The binder covered a mostly helical surface of the Retrotransposon Copia-like N-terminal domain-containing protein from rosids, where aromatic and methionine side chains lay among polar and charged ones. The outcomes here were computed from predicted structures and their interface scores, and neither structures nor binding were measured.

Target sequence: MSGENFINSIVRFNGKNYASWEFQFRMYVKGKELWGHVDGSSTAPTDPKELSSWEGKDAKIASWLLSSVEPHMVNNIRGFTTVKQMWDYLRRIYYQHNSARKFQLKLDIGNYR

Starting 78-residue minibinder: SLEEEIEPVSDAIQQVIDNMDNDKNMEVFLDFLEMFVDEYLPNDKDIKAQVKKVKKALKKGGIDAAKQYLKELKAMLQ

The predicted pose of the binder on its target:
Amino acid sequence: MSGENFINSIVRFNGKNYASWEFQFRMYVKGKELWGHVDGSSTAPTDPKELSSWEGKDAKIASWLLSSVEPHMVNNIRGFTTVKQMWDYLRRIYYQHNSARKFQLKLDIGNYR
Amino acid sequence: SLEEEIEPVSDAIQQVIDNMDNDKNMEVFLDFLEMFVDEYLPNDKDIKAQVKKVKKALKKGGIDAAKQYLKELKAMLQ
């Protein structure tokens, strides 16, 4: 129910809008108090009952992430087993480092987009 | 750090300014932005007021009006 409202309410990640998509996904998952799965501060427990519950939550967040990206991108990430792996993959490809941003701000317009 | 939390939000605001074209999607973005401000800038009355101005502008003048006030908000976040 809530995951469906999130999907219908945001612009899907299309490879060009990482910053706005990342912000909205992060705030949504933080609002569900599940961000620990994504940033890794909630690790898989060893007790089998707790592990099953944890995996259920991780799969739910992964389904939100997969549903929040454009369909042509799903095949690139559906093979990961945890939402953290999916997130880290997308971040490594699309997140611009502070250092890269600062370098671009110092460049003159000519060679700078 | 606070700077590390704010810098990605400034990028998100700029992408919305450049690309947002749906009133309902803008409304959702602004709700998340308000949530961020309440958590990370709880004592900044000027920024809280500006978020409310953007939300009012969306209702009254649509996306283009909201984008003008978003530009001001981005400048306030530096």

Each mutant was compared with the parent sequence, meaning the best design up to that point. Mutated residues always belong to the binder, and the residues they touch belong to the target.

## Mutant 1

Ala12 to Val was paired with Phe32 to Met. Ala12, in binder helix 1, had rested against Ser20 and Phe23, and Phe32, in helix 2, against Phe23, Gln24, Met27 and Tyr28. The pair was predicted to impair binding severely, and no reliable complex emerged. Branched valine may have crowded a tight spot, or flexible methionine may have replaced the ring poorly.

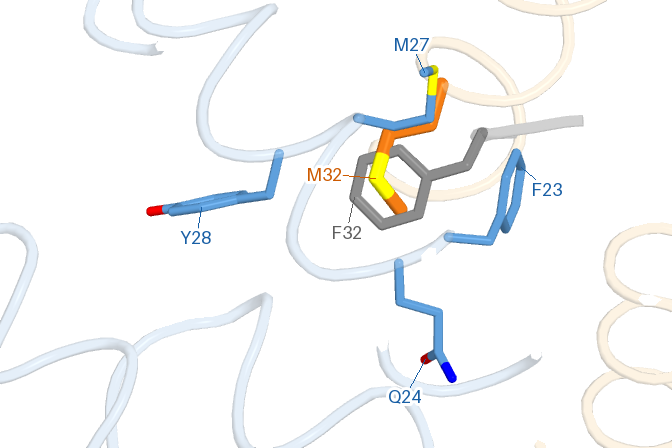
Phe32 to Met near target Phe23, Gln24, Met27 and Tyr28, with the old side chain gray, the new one orange and target residues blue. Here and below, any dashes link polar atoms that lie close in one sampled model; the text follows the consensus of the predictions, so the two can differ.

## Mutant 2

Met35 to Lys changed a helix 2 residue lying against Met27, and Val51 to Ile a helix 3 residue with no regular target contact. This mutant was far inferior by the score, and its placement was uncertain. A charge beside nonpolar Met27 was a plausible cause, though isoleucine could have disturbed the binder's fold.

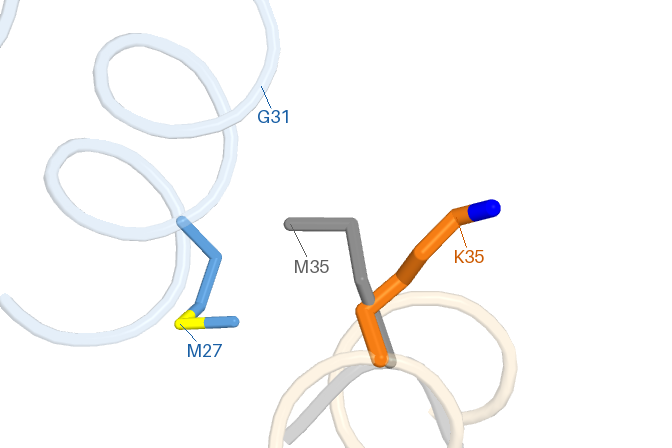
Met35 to Lys, overlaid on the parent's pose, with target Met27 and Gly31.

## Mutant 3

Glu39 to Leu, in helix 2, came with Tyr69 to Glu, in helix 4. Neither original residue had touched the target consistently. Together they were predicted to improve binding greatly, and this became the parent sequence. Leu39 grazed Met27, Glu69 made no lasting contact, and binder Leu33 now met Phe23. Leucine may have extended the nonpolar face of helix 2, but its contribution was not separated from that of Glu69.

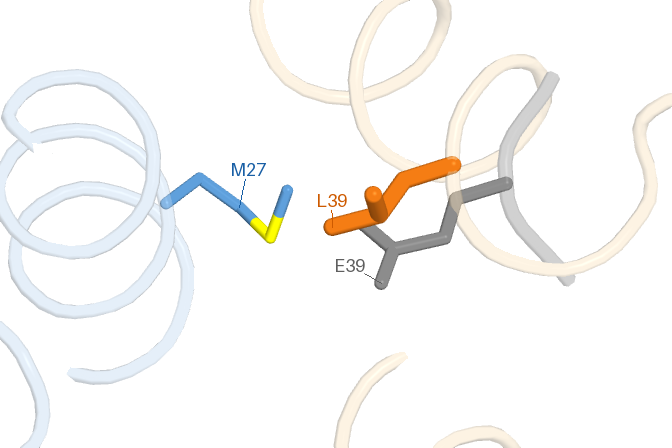
Glu39 to Leu beside target Met27.

## Mutant 4

The mutations were Gln15 to Met and Phe36 to Leu. Gln15, in helix 1, had hydrogen-bonded to the backbone of Lys16, Ala19 and Ser20 and to the Ser20 side chain, while touching Asn17 and Ala19. Phe36, in helix 2, had covered Phe23 and Met27. By the score, the result was much inferior, with no dependable binding mode. Methionine cannot reproduce an amide's hydrogen bonds and leucine offers less surface than a ring, so either loss may have mattered.

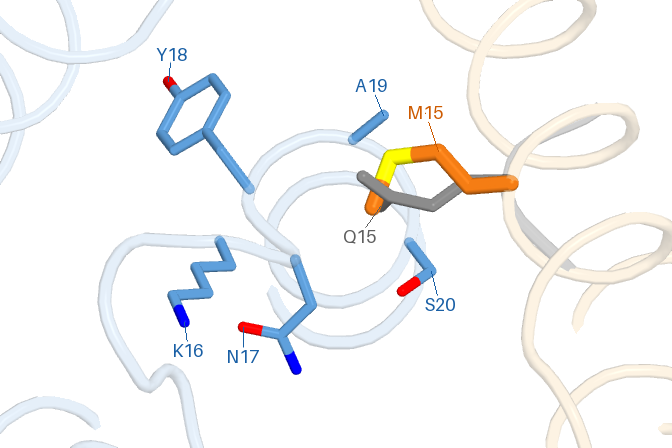
Gln15 to Met, overlaid on the parent's pose, with target Lys16 through Ser20.

## Mutant 5

Phe29 to Asn and Leu33 to Lys altered successive turns of helix 2. Both old residues had contacted Phe23, and Phe29 also Gln24. A large impairment of binding was predicted, and the binder could not be placed with confidence. Polar side chains probably made a poor cover for the Phe23 ring.

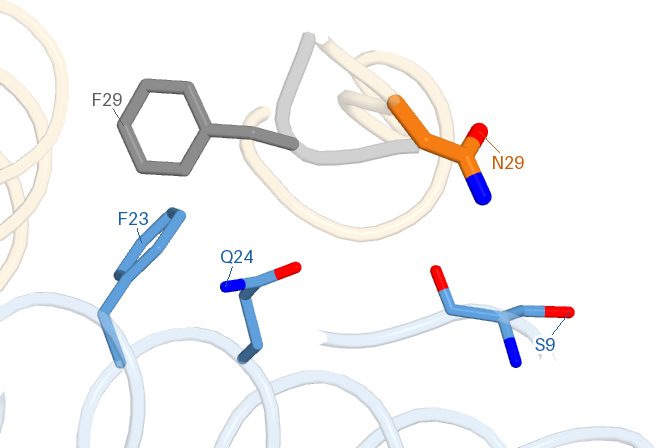
Phe29 to Asn, overlaid on the parent's pose, with target Ser9, Phe23 and Gln24.

## Mutant 6

Val28 to Ala accompanied Phe32 to Trp, both in helix 2. Val28 had touched Ser9, while Phe32 now reached Phe6 as well as its earlier partners. The mutant proved far inferior by the score and lacked a trustworthy pose. Alanine may have left a gap, or the larger indole ring may not have fitted.

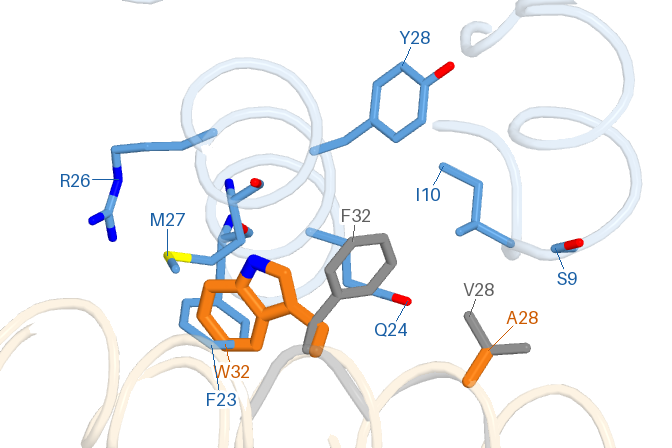
Phe32 to Trp and Val28 to Ala, overlaid on the parent's pose, near target Ser9, Phe23, Gln24 and Met27.

## Mutant 7

In helix 1, Glu7 to Leu replaced a residue that brushed Asn98, and Val9 to Phe one that leaned on Phe23. These mutations were predicted to impair binding heavily, leaving the docking unresolved. A ring may have been too bulky for the valine's space, although the lost charge could also have contributed.

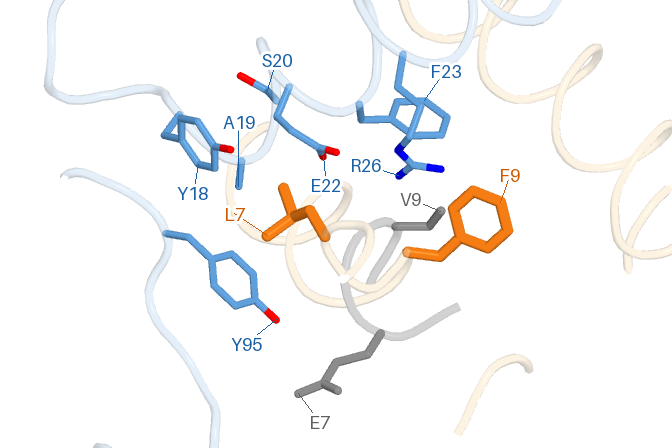
Val9 to Phe and Glu7 to Leu, overlaid on the parent's pose, near target Ala19, Phe23 and Arg26.

## Mutant 8

Asn22 to Glu, at a loop position without persistent target contact, was combined with Phe32 to Ser. The ring had touched Phe6, Phe23, Gln24, Met27 and Tyr28. The score rated this mutant far inferior. Glu22 found no regular partner, and Ser32 kept Phe23, Gln24 and Met27 but lost Phe6 and Tyr28. Either the reduced packing or the new loop charge might have been responsible.

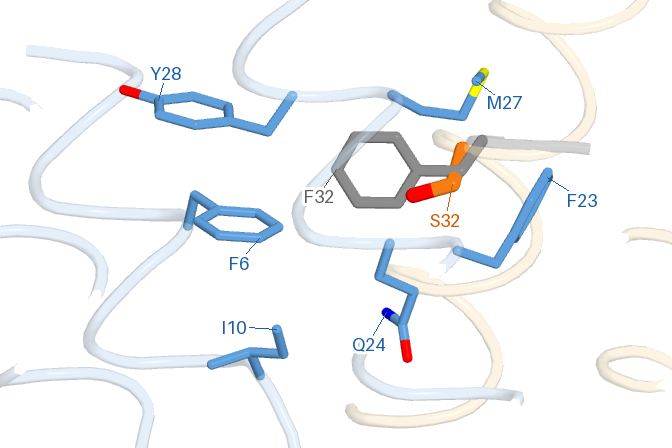
Phe32 to Ser among target Phe6, Phe23, Gln24, Met27 and Tyr28.

## Mutant 9

Phe32 to Ser returned, with the same starting contacts, this time alongside Met20 to Tyr. Met20, in the loop after helix 1, had not engaged the target consistently. This combination was superior by the score and became the parent sequence.

Tyr20 lay against Val11 and hydrogen-bonded to Gln24, while Ser32 again touched Phe23, Gln24 and Met27. Binder Val28 gained contact with Phe6, Met35 with Gly31, and Leu39 with Lys30. Since mutant 8 also carried the serine, the comparison favored Tyr20 over Glu22 as its companion, perhaps because tyrosine anchored the loop. It did not show whether serine itself helped.

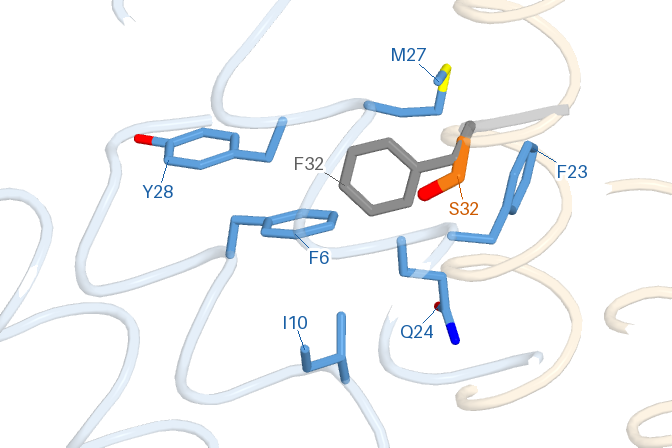
Phe32 to Ser with target Phe6, Ile10, Phe23, Gln24, Met27 and Tyr28.

## Mutant 10

Asn25 to Arg and Val28 to Ile lengthened side chains early in helix 2. Asn25 had touched Val11, and Val28 had nestled among Phe6, Ser9 and Ile10. Predicted binding was badly impaired, and no convincing complex formed. This corner may have had little room for extra bulk or a charge.

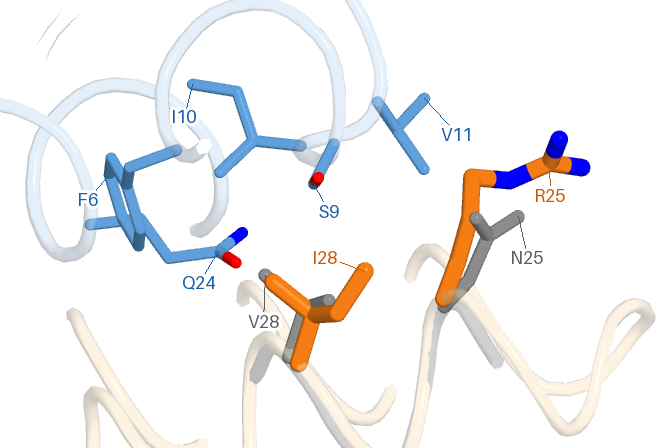
Val28 to Ile and Asn25 to Arg, overlaid on the parent's pose, near target Phe6, Ser9, Ile10 and Val11.

## Mutant 11

Glu7 to Ala removed a side chain that now skimmed His97, and Ser32 to Leu enlarged one facing Phe23, Gln24 and Met27. The score was essentially unchanged, so the parent sequence stayed. Ala7 had no regular contact, and Leu32 touched Gln24, Met27 and Tyr28. Binder Lys24 reached Ser9, but Val28 lost Phe6 and Leu39 lost Lys30. Gains and losses may have cancelled.

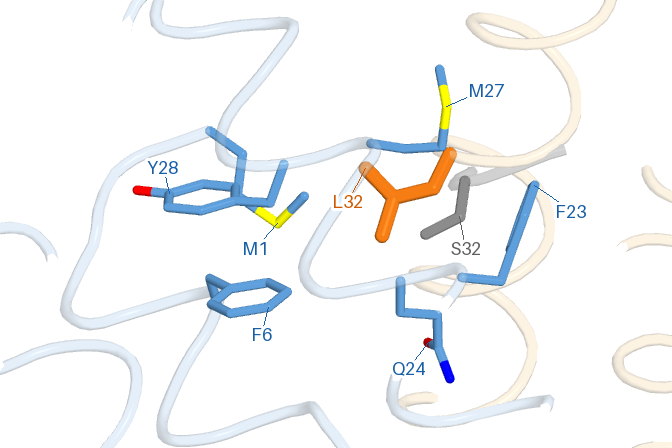
Ser32 to Leu near target Phe6, Phe23, Gln24, Met27 and Tyr28.

## Mutant 12

Glu5 to Phe and Glu7 to Gln both neutralized helix 1 residues. Glu5 had formed a salt bridge with Arg26, whereas Glu7 only brushed His97. The pair was markedly inferior by the score, with no credible pose. Because mutant 11 had tolerated losing Glu7, replacing the salt bridge with a bulky ring was the likelier cause.

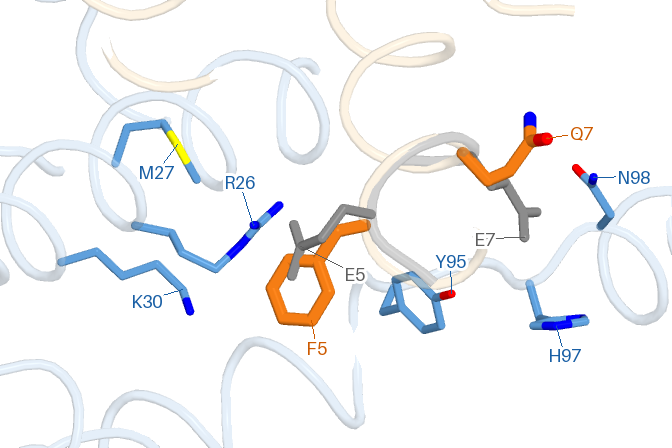
Glu5 to Phe and Glu7 to Gln, overlaid on the parent's pose, near target Arg26, Lys30 and His97.

## Mutant 13

Tyr20 to Phe was joined by Leu33 to Phe. Tyr20 had touched Val11 and hydrogen-bonded to Gln24, and Leu33 had sat against Phe23. The prediction was for strongly impaired binding. The binder shifted, leaving Phe20 without a lasting partner and Phe33 only grazing Phe23. The missing hydroxyl may have released the loop, or the added bulk may have displaced helix 2.

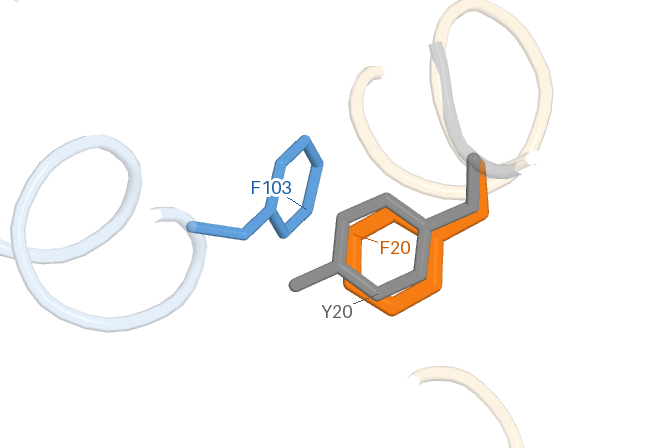
Tyr20 to Phe, with the old binder overlaid on the new pose, and target Phe103.

## Mutant 14

Val28 to His and Ser32 to Asn changed the residues facing Phe6, Ser9 and Ile10, and Phe23, Gln24 and Met27, respectively. This mutant was far inferior by the score and could not be docked reliably. Both new side chains may have buried polar groups without suitable partners.

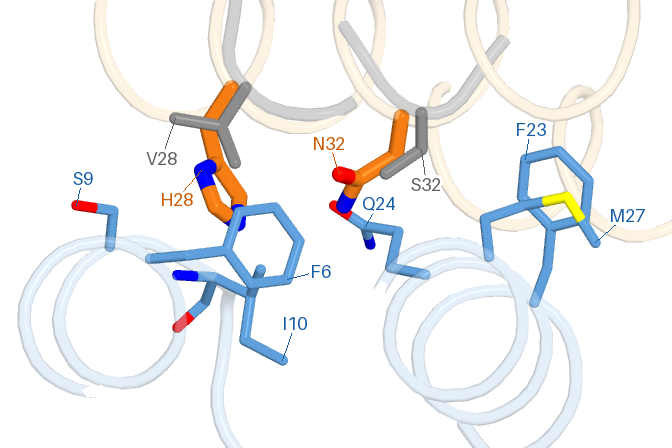
Val28 to His and Ser32 to Asn, overlaid on the parent's pose, near target Phe6, Ile10, Phe23 and Met27.

## Mutant 15

Leu33 to Met was tested with Phe36 to Val. Both old residues had contacted Phe23, and Phe36 also Met27. Binding was predicted to be greatly impaired. The new residues kept the same partners, so the contacts alone did not explain the drop. Valine perhaps filled the space less completely.

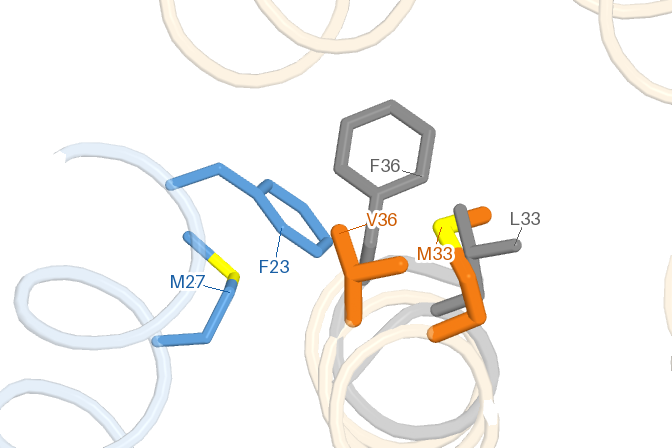
Phe36 to Val and Leu33 to Met against target Phe23 and Met27.

## Mutant 16

Asp11 to Tyr, at a helix 1 position lightly touching Ala19, came with Phe36 to Leu, over Phe23 and Met27. The score placed this mutant far below the parent sequence. Tyr11 still only grazed Ala19, and Leu36 retained both partners. Every mutant that shrank Phe36 had fared badly, suggesting that the full ring mattered, though each carried another mutation.

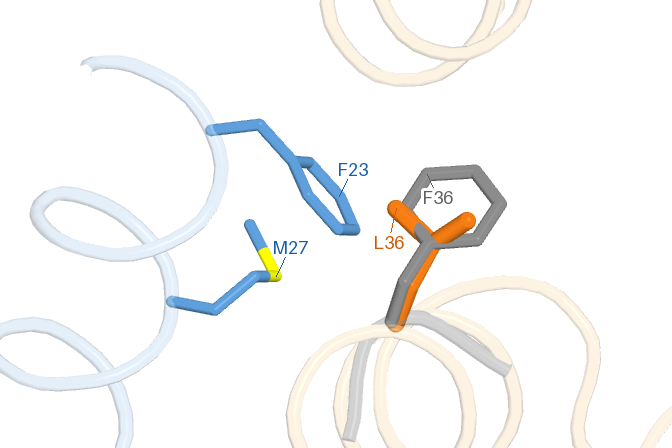
Phe36 to Leu against target Phe23 and Met27.

## What the predictions favored

The best design was mutant 9, carrying Met20 to Tyr, Phe32 to Ser, Glu39 to Leu and Tyr69 to Glu. It was far superior to the start by the score, with a confidently predicted interface.

Final sequence: SLEEEIEPVSDAIQQVIDNYDNDKNMEVFLDSLEMFVDLYLPNDKDIKAQVKKVKKALKKGGIDAAKQELKELKAMLQ

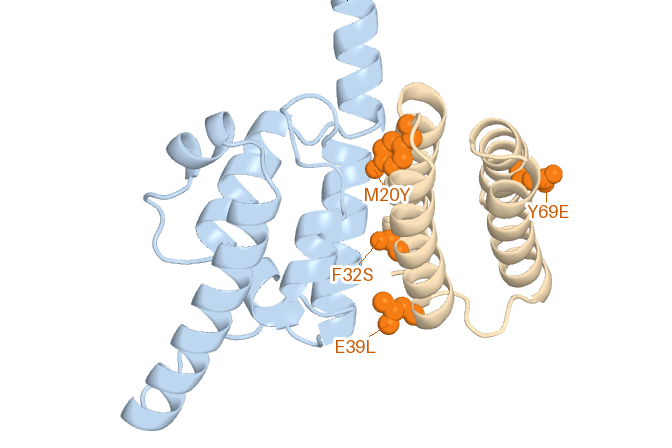
The final complex, with the target pale blue, the binder pale orange and side chains differing from the start as orange spheres.

The predictions favored a close-fitting nonpolar cover for target Phe23 and Met27, supplied by binder Val9, Ala12, Phe29, Leu33, Met35 and Phe36, with Leu39 extending it toward Lys30. Binder Val28 suited the corner by target Phe6, Ser9 and Ile10. Position 32 was more permissive, accepting Phe, Ser or Leu in particular combinations.

Around that core, the favored design used polar groups with specific partners: binder Glu5 with target Arg26, Gln15 with the backbone of Lys16, Ala19 and Ser20, Tyr20 with Gln24, and Tyr40 with Lys30.

Because mutations came in pairs, individual preferences remained inferences. The predictions argued against placing lysine on the nonpolar face, enlarging binder Val9, Ala12 or Val28, shrinking Phe36, or removing the polar groups of Glu5, Gln15 and Tyr20.